# Antibody recognition of a PAS fold-4 domain

The target is a PAS fold-4 domain-containing protein from Geovibrionaceae, and the sequence studied may represent a single domain of it. The binding site combines helix and loop, offering nonpolar side chains, polar groups and exposed backbone.

Target sequence: MENKNTKTEEQVLEAFHMMWDEYPSPVMLLSRRHDIITVNKAANTMGIPKGIKCHELTPGVSHAKYCRAAEALKTKTATRAVCKLETTEQVIDSYWIPVHEGGGYLLHFGNDITEYADDSLFA

The binder is an antibody Fv with this starting sequence: VH: QVQLVQSGAEVKKPGASVKVSCKVSGYPLRKTAIHWVRQAPGKGLEWMGGFPFYLGLKIYAQKFQGRVTMTEDTSTDTAYMELSSLRSEDTAVYYCATPNPTIGNAWIIDPWGRGTLVTVSS VL: QSALTQPPSASGSPGQSVTISCTGTSSDDHLIESISWYQQHPGKAPKLMIYEVSKRASGVPDRFSGSKSGNTASLTVSGLQAEDEADYYCSSYDSDINELVFGTGTKVTVL

Structure prediction before any mutation:
């Protein structure tokens, strides 16, 4: 049974940029295969490229330990993880959000919460 | 004040490789990016590659894929660009540059190193 | 071929204004929205003058200004001085190919 309300890629891209281009932190639109399809203005200014896998942004880091993208796709509900990036010492509060009627696209962003984090987040 | 100090001029024969260094001071290399840009004599600026996102990911301009390798040593705050299979057309000044930390945009580069002349001649 | 095209030269007398264009390809209007401009004197490294179309870099005099219209960005140097004689390059990140692009360059001559 097909959902006739499933949005096309073009509709998802347009909505993404309409809603997120002015958000002051990096936001990415991912395919169900975790390709970075497009990014908002903040992500672009940070140098996050399109057309690669999301995990390639942090080579040498165990992506499986904290990535919740596959779970979000499977459950069709948002997932969240807080992680500490060993290379930069940043603490990132990350979300993966299935696009409503979006055919497997994910909204993904992380907010740097380093100055607010304490060790209890990682105990 | 970020400063970039590049290695000295080099003369190479066709088919050789060259490795140019760029030492960063005034800001930790692990928290910035390095772009590599070359300029043949009398010609325009040509981006070769570098970081757009921290030191772990490298992006190379398509023209140089397979011939260029960019590496870093964060213990010495030094970045390197190595270009192999040199040809006479690779004679150029090779610049390193970093994003301006005050502007906060990876693609707006300031300051630049003074450049390293690489001459490829038979 | 560069996706950003500039005239090869421009000239003006001291005190006049010179405007340099930087034109994207017809399909790449996004390049013009984030244009930077670099000045390069002979034998020297480039220096950032303008970023994000119209913002002046620190220490750049008010006589340097940037603008855009349609698929063309412009750098205007008013009150032209001898030291403004240099090569000028526009630049923008092309997110479609993940490359930083430089324009073809413009030599400005002060007459």
């Amino acid at each position: 049974m097909e959902n006739k309300n499933t949005k096309t890629e073009e509709q998802v891209l347009e909505a993404f940029h309409m809603m997120w281009d002015e958000y002051p932190s990096p936001v990415m639109l991912l395919s169900r295969r975790h390709d970075i399809i497009t990014v908002n203005k903040a992500a672009n200014t940070m140098g996050i490229p399109k057309g690669i896998k999301c995990h390639e942004l942090t080579p040498g880091v165990s992506h499986a330990k904290y990535c919740r993208a596959a779970e979000a796709l499977k459950t069709k509900t948002a997932t969240r993880a807080v992680c500490k990036l060993e290379t930069t010492e940043q603490v990132i509060d990350s979300y993966w959000i299935p696009v409503h009627e979006g055919g497997g696209y994910l909204l993904h962003f992380g907010n740097d919460i380093t100055e607010y984090a304490d060790d209890s987040l990682f105990a | 004040q970020v400063q970039l100090v590049q290695s000295g001029a080099e003369v190479k024969k066709p088919g050789a490789s060259v490795k140019v260094s760029c030492k960063v001071s005034g800001y930790p290399l692990r928290k910035t990016a390095i772009h590599w840009v070359r300029q043949a004599p009398g010609k325009g600026l040509e981006w070769m590659g570098g970081f757009p996102f921290y030191l772990g990911l490298k992006i190379y301009a398509q023209k140089f894929q397979g011939r260029v390798t960019m590496t870093e040593d964060t213990s010495t705050d030094t970045a390197y660009m190595e270009l192999s299979s040199l040809r006479s057309e690779d004679t150029a000044v090779y610049y390193c540059a970093t994003p301006n930390p005050t502007i906060g945009n990876a693609w707006i580069i300031d300051p630049w190193g003074r450049g390293t002349l690489v001459t490829v001649s038979s | 071929q560069s996706a950003l095209t500039q005239p090869p030269s421009a000239s003006g007398s001291p005190g006049q204004s010179v405007t340099i264009s930087c034109t994207g390809t017809s399909s790449d209007d996004h390049l013009i929205e984030s244009i930077s401009w670099y000045q390069q004197h002979p034998g020297k490294a480039p220096k950032l003058m303008i970023y994000e179309v119209s913002k002046r870099a620190s220490g750049v005099p008010d006589r340097f200004s940037g603008s855009k219209s349609g698929n063309t960005a412009s750098l205007t140097v008013s009150g032209l001085q001898a030291e403004d004689e240099a090569d000028y390059y526009c630049s923008s990140y092309d997110s479609d190919i993940n490359e930083l692009v430089f324009g073809t360059g413009t030599k400005v001559t002060v007459l």

Residues are numbered sequentially along each chain, not by an antibody convention. All structures and binding effects here are computed, and experiments would be needed to confirm them.

The site centers on target N44 to K50, where a helix runs into a loop. At the start, CDR-H2 covers the nonpolar stretch from target M46 to P49, CDR-H3 hydrogen-bonds to the backbone of target N44 and T45, and CDR-L3 meets target N44, P49 and K50. Each candidate is made from, and compared with, the best design so far, called the template.

## Heavy-chain Y54F+L57W, light-chain D96T

Heavy-chain Y54F+L57W with light-chain D96T is predicted to be deleterious. The tryptophan keeps leucine's contact with target P49 and also reaches target E56 and L57, while heavy-chain position 54 remains marginal. Threonine, however, gives up the salt bridge to target K50. That loss may outweigh the added packing, though the substitutions are not tested separately here. The starting design remains the template.

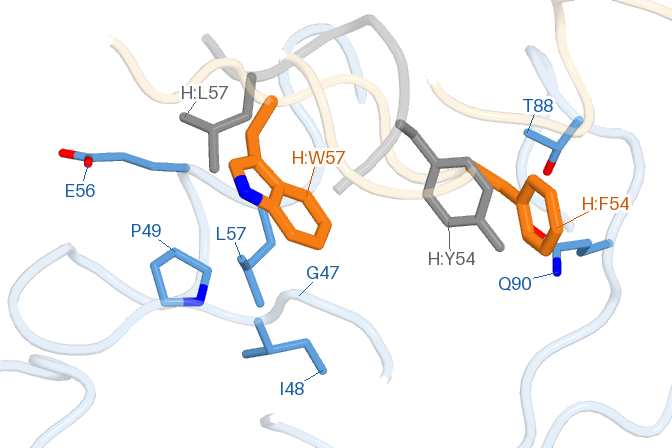
Heavy-chain L57W and Y54F, with old side chains in gray, new ones in orange, and target residues including P49, E56, L57 and T88 in blue. Dashes in these pictures mark polar contacts in a single prediction; a bond that most other predictions lack is treated as absent in the text.

## Heavy-chain R30T, light-chain D29P+S95D

Combining heavy-chain R30T with light-chain D29P+S95D is predicted to boost binding. Where light-chain S95 only grazes target N44 and K50, aspartate packs against and hydrogen-bonds to both, and forms a salt bridge with the lysine. Neither of the other new residues holds a steady contact, but heavy-chain Y54 now rests on target T58 and P59 and hydrogen-bonds to target T87.

A carboxylate suits a neighboring amide and positive charge, so S95D is a plausible contributor, although its share is not isolated. This candidate becomes the template.

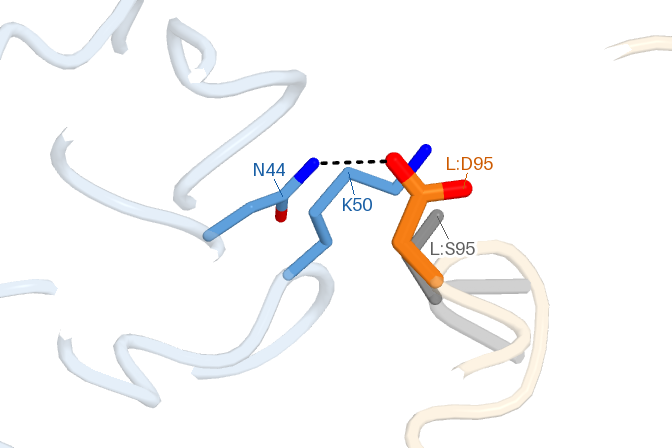
Light-chain S95D beside target N44 and K50.

## Heavy-chain F53V, light-chain I35L

The predicted effect of heavy-chain F53V with light-chain I35L is positive. Phenylalanine lies against target M46, G47, I48 and L57, whereas valine makes no lasting contact, and light-chain position 35 makes none before or after. The neighbors rearrange: heavy-chain Y54 leaves target T58, P59 and T87 to pack against target M46 and hydrogen-bond to its backbone, and heavy-chain L55 settles on target I48.

Removing the ring may let CDR-H2 seat differently, though an indirect light-chain contribution cannot be excluded. Both substitutions are carried forward.

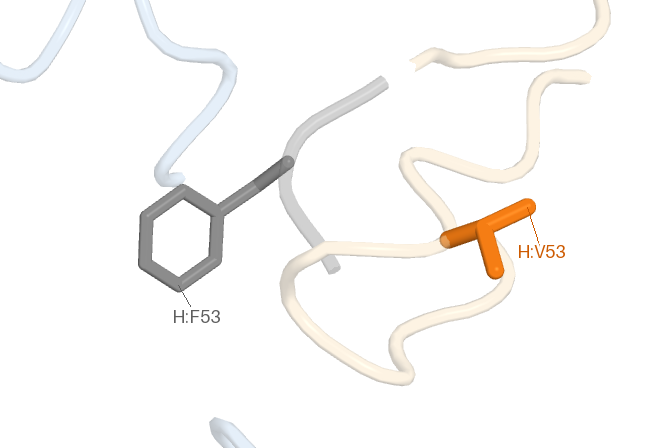
Heavy-chain F53V, with the old binder laid onto the new pose and no target residue close enough to draw.

## Heavy-chain G104P, light-chain N98F

Heavy-chain G104P with light-chain N98F is computed to be strongly unfavorable. Proline gains a backbone hydrogen bond to target T45. Phenylalanine lies on target P49 and K50 but cannot reproduce asparagine's bond to the backbone of that lysine. Light-chain D95 also loses its bond to target N44, and heavy-chain I59 leaves target P49. Disruption of the polar network around CDR-L3 may explain the result, and the template is unchanged.

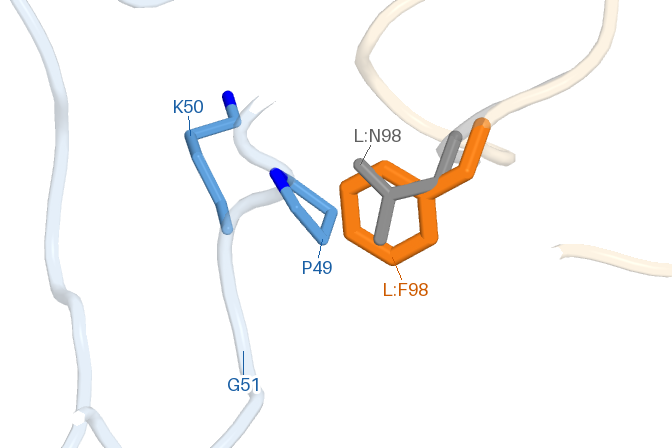
Light-chain N98F with target P49, K50 and G51.

## Heavy-chain Y54F+L57F

The heavy-chain pair Y54F+L57F is predicted to diminish binding. The ring at position 54 still meets target M46, but without its hydroxyl the bond to the backbone disappears. At heavy-chain position 57, phenylalanine keeps target P49 and trades target I52 for target L57. This exchange apparently does not make up for the missing bond, and neither substitution is kept.

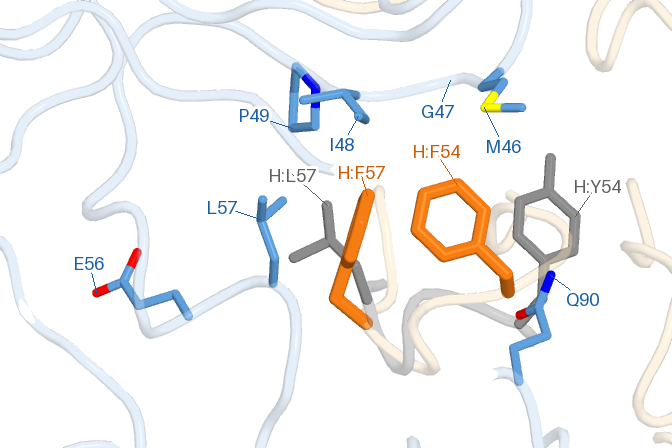
Heavy-chain L57F and Y54F near target M46, P49 and L57.

## Heavy-chain L55P+L57F

For heavy-chain L55P+L57F, the predicted effect is negative. Heavy-chain L55 contacts target M46 and I48 and makes a backbone-to-backbone hydrogen bond with target T58. Proline, which restricts the backbone and lacks an amide hydrogen, merely brushes target P59. Heavy-chain Y54 also loses its hold on target M46, while the phenylalanine adds contact with target L57. A distorted CDR-H2 is a reasonable inference, and the template stands.

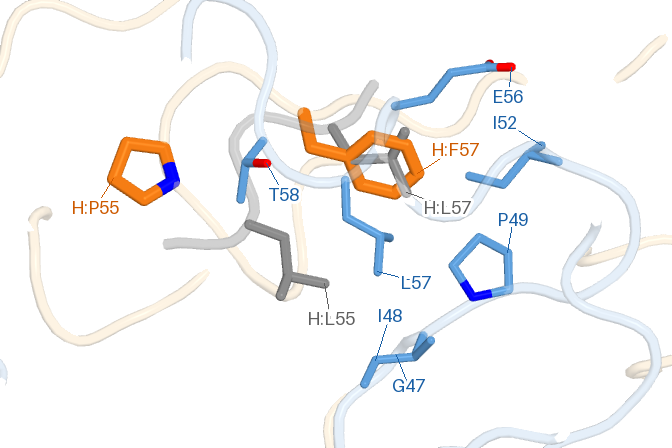
Heavy-chain L57F and L55P with target I48, P49, I52, L57 and T58.

## Heavy-chain Y54D, light-chain Y93F+D96V

Heavy-chain Y54D with light-chain Y93F+D96V is predicted to be highly deleterious. In the template, these positions engage target M46, N44 and K50, respectively. The candidate cannot be placed reliably on the target, so its contacts are unknown. Putting a charge beside methionine and removing a salt-bridge partner could both be costly. It is set aside.

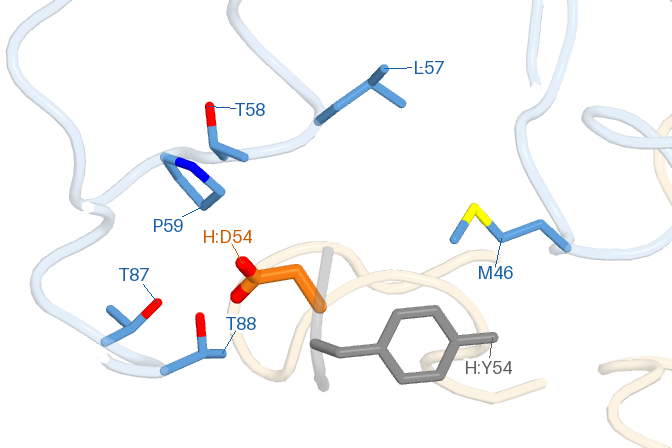
Heavy-chain Y54D with target M46, T58, P59 and T87 among the residues drawn.

## Heavy-chain Y54F

On its own, heavy-chain Y54F is computed to be unfavorable. Packing against target M46 survives, and heavy-chain A106 gains contact with the same residue, but the hydrogen bond to its backbone is lost. Because only a hydroxyl is removed, this comparison gives good reason to infer that the bond matters. Tyrosine stays.

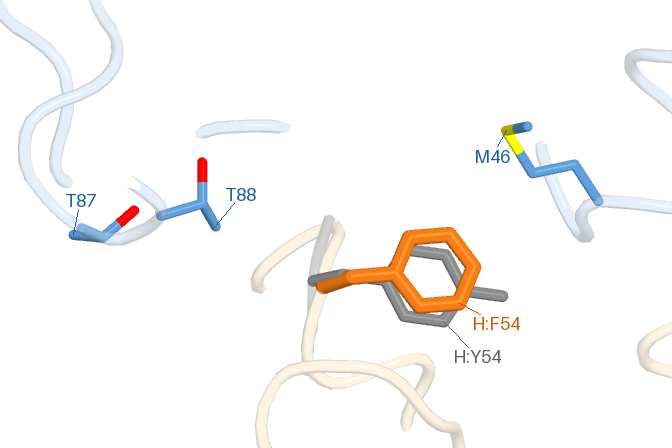
Heavy-chain Y54F beside target M46, T87 and T88.

## Heavy-chain T30N+Y54D, light-chain Y93L

Heavy-chain T30N+Y54D with light-chain Y93L is predicted to diminish binding sharply. The threonine is peripheral, near target T87 and T88, but the tyrosines supply aromatic surfaces for target M46 and N44. Their removal is a plausible cause, although no dependable binding geometry emerges to confirm it. The template is retained.

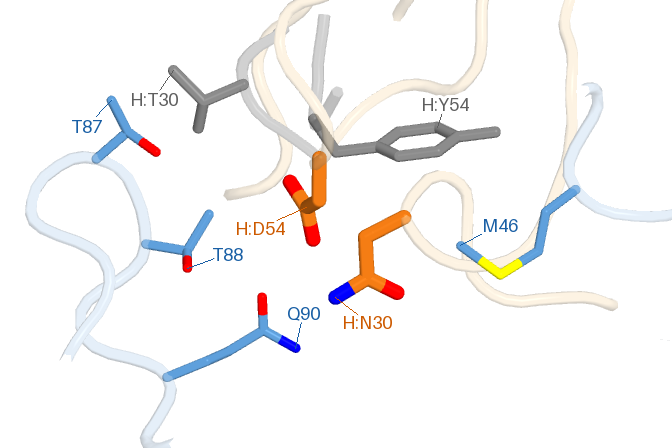
Heavy-chain Y54D and T30N with target M46, T87, T88 and Q90.

## Heavy-chain G104S

Heavy-chain G104S is predicted to be neutral. Glycine and serine both make only glancing contact with target T45, suggesting room for a small side chain but little for it to do. The template keeps glycine.

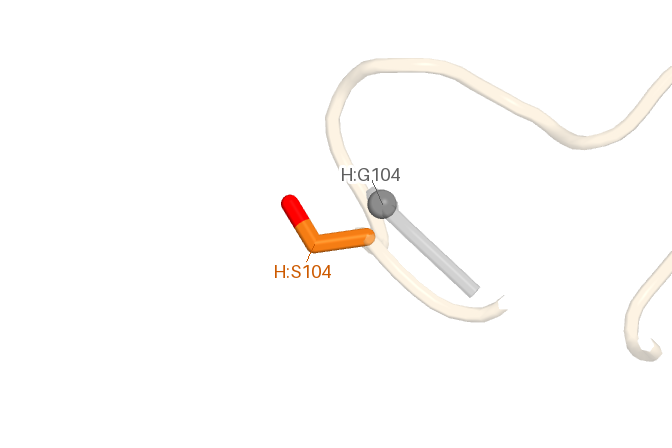
Heavy-chain G104S, with no target residue near enough to be shown.

## Heavy-chain G56F+N105V, light-chain Y93F

The predicted effect of heavy-chain G56F+N105V with light-chain Y93F is strongly negative. The new heavy-chain ring reaches target P59 and T87, and valine preserves contact with target T45. In the light chain, F93 no longer rests on target N44, and D95 loses its hydrogen bond to that residue. Weaker recognition of this asparagine may be responsible, as may strain from replacing a loop glycine. None of these substitutions is adopted.

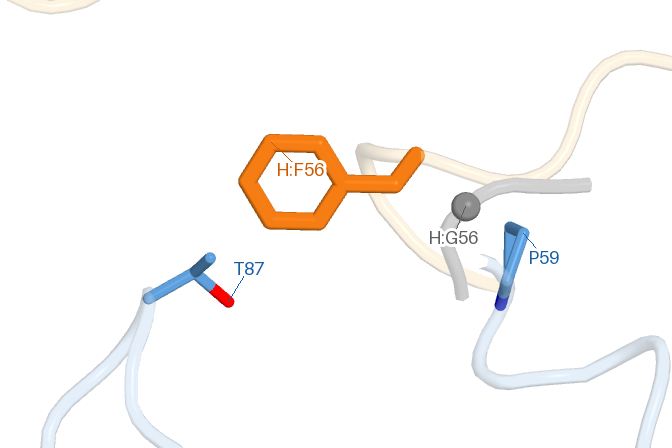
Heavy-chain G56F next to target P59 and T87.

## Heavy-chain P52I

Heavy-chain P52I is predicted to be beneficial. Proline scarcely reaches target G47, whereas isoleucine packs against it, and the backbone of heavy-chain G56 gains a hydrogen bond to target T58. Glycine leaves the target's main chain exposed, and a branched nonpolar side chain seems well suited to cover it. Releasing proline's constraint may also help the loop adjust. This candidate is the new template.

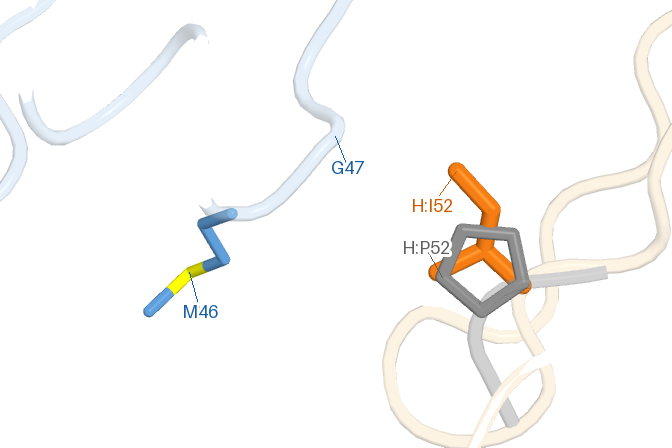
Heavy-chain P52I beside target M46 and G47.

## Heavy-chain I59F+A106L, light-chain D95N

Heavy-chain I59F+A106L with light-chain D95N is computed to be very unfavorable. Phenylalanine maintains contact with target P49, and leucine keeps the backbone bond to target T45 while adding contact with target M46. The uncharged asparagine still touches target K50 but loses both the salt bridge and the bond to target N44.

Elsewhere, heavy-chain L55 and G56 and light-chain N98 lose contacts with target G47, T58 and P49, respectively. Lost charge and added bulk could each contribute, and the candidate is dropped.

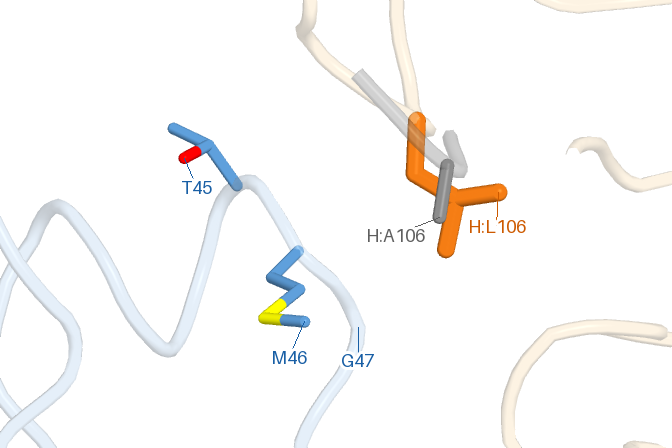
Heavy-chain A106L with target T45, M46 and G47.

## Heavy-chain I59S

Heavy-chain I59S is predicted to diminish binding. The small, polar serine does not replace isoleucine's packing against target P49. Although heavy-chain L55 gains contact with target M46, heavy-chain G56 loses its bond to target T58, light-chain D95 its salt bridge to target K50, and light-chain N98 its contact with target P49. Isoleucine thus appears to steady the interface across both chains, and it is retained.

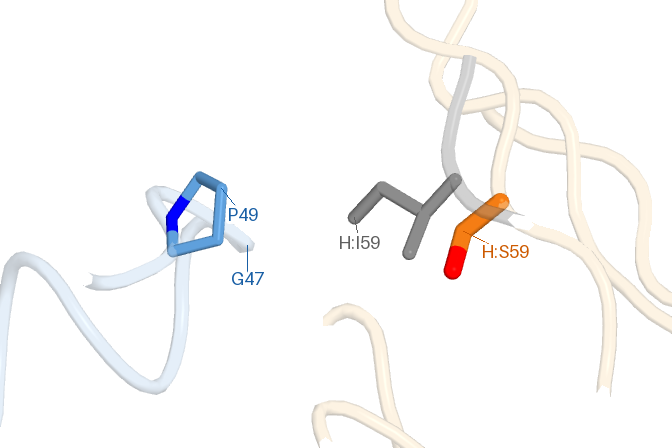
Heavy-chain I59S near target G47 and P49.

## Heavy-chain T30V+L57M+I59G

Heavy-chain T30V+L57M+I59G is predicted to be severely deleterious. In the template, the threonine skims target T87, the leucine covers target P49 and I52, and the isoleucine also meets target P49. The candidate's placement is too uncertain to assign contacts. Stripping the side chain from heavy-chain position 59 would fit the serine result, but the other substitutions may share the cost. The template does not change.

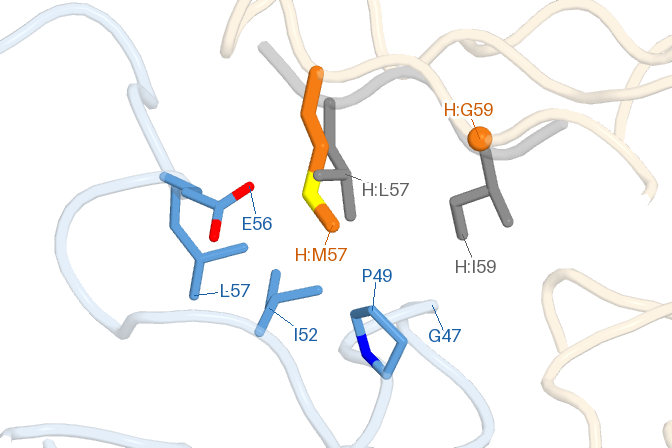
Heavy-chain L57M and I59G, laid onto the earlier design's pose, with target P49, I52 and L57 among the residues shown.

## Light-chain Y93L+D95Y

Light-chain Y93L+D95Y has a large negative predicted effect. Leucine hardly reaches target N44, against which the original tyrosine packs. The new tyrosine does contact that asparagine, but aspartate's hydrogen bond to it is gone, along with the packing and salt bridge at target K50. Heavy-chain G56 also loses its bond to target T58. Aromatic contact seems a poor replacement for these polar interactions, and the pair is discarded.

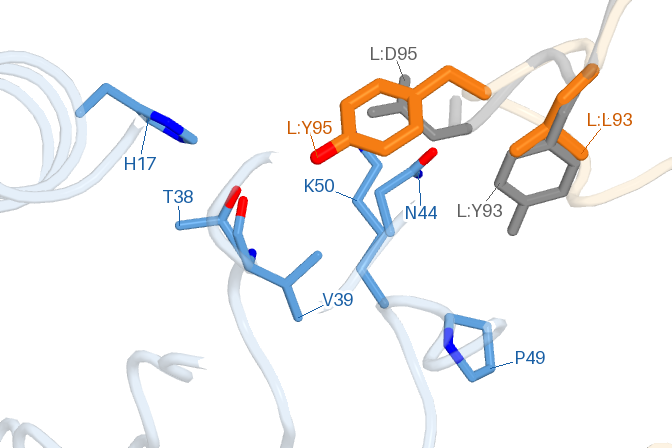
Light-chain D95Y and Y93L with target residues including N44, P49 and K50.

## Heavy-chain A106G

Heavy-chain A106G is computed to be strongly unfavorable. Alanine makes a backbone-to-backbone hydrogen bond with target T45, while the glycine candidate yields no trustworthy complex. Glycine could in principle make the same bond, so contacts alone do not explain the result. Its greater flexibility may unsettle CDR-H3. Alanine is kept.

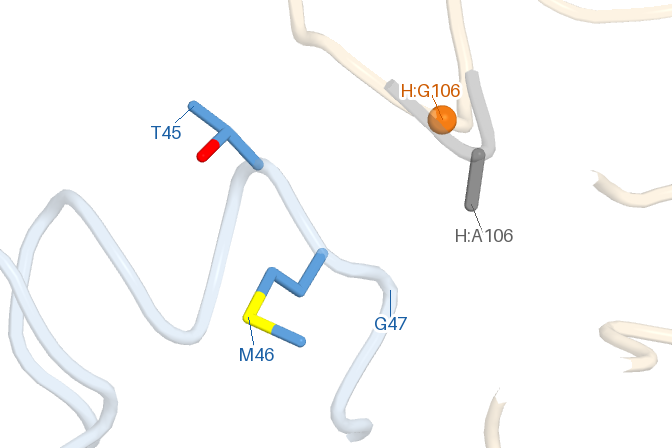
Heavy-chain A106G with target T45, M46 and G47.

## The resulting design

The best design carries heavy-chain R30T+P52I+F53V and light-chain D29P+I35L+S95D. It is predicted to bind far better than the starting antibody, and its interface is modelled with confidence.

Final sequence: VH: QVQLVQSGAEVKKPGASVKVSCKVSGYPLTKTAIHWVRQAPGKGLEWMGGFIVYLGLKIYAQKFQGRVTMTEDTSTDTAYMELSSLRSEDTAVYYCATPNPTIGNAWIIDPWGRGTLVTVSS VL: QSALTQPPSASGSPGQSVTISCTGTSSDPHLIESLSWYQQHPGKAPKLMIYEVSKRASGVPDRFSGSKSGNTASLTVSGLQAEDEADYYCSSYDDDINELVFGTGTKVTVL

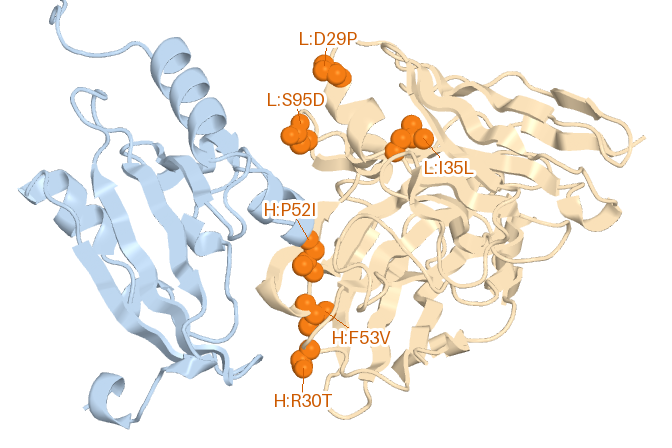
The whole final complex, with the target in pale blue, the binder in pale orange, and side chains that differ from the start as orange spheres.

## What this target wants from a binder

Around target N44 and K50, the predictions favor a polar, acidic CDR-L3. Light-chain D95 and D96 pair with the lysine, N98 bonds to its backbone, and Y93 and D95 hold the asparagine. Support for these positions comes from combined substitutions, so their individual weights are uncertain.

Along target M46 to P49, the predictions favor aliphatic side chains at heavy-chain positions 52, 55, 57 and 59, with tyrosine at 54 supplying both a ring and a hydroxyl. Valine at heavy-chain position 53 accompanies this arrangement in place of a larger ring. Backbone recognition completes the interface: heavy-chain L55 and G56 bond to target T58, heavy-chain A106 to target T45, and heavy-chain W107 to the main chain of target N44.

The changes to avoid, by these predictions, are removing the hydroxyl of heavy-chain Y54, shrinking heavy-chain I59, placing glycine at heavy-chain position 106, and neutralizing the CDR-L3 aspartates. Larger aromatic residues often add contacts, but no candidate that introduces them at the expense of a hydrogen bond or salt bridge is predicted to bind better.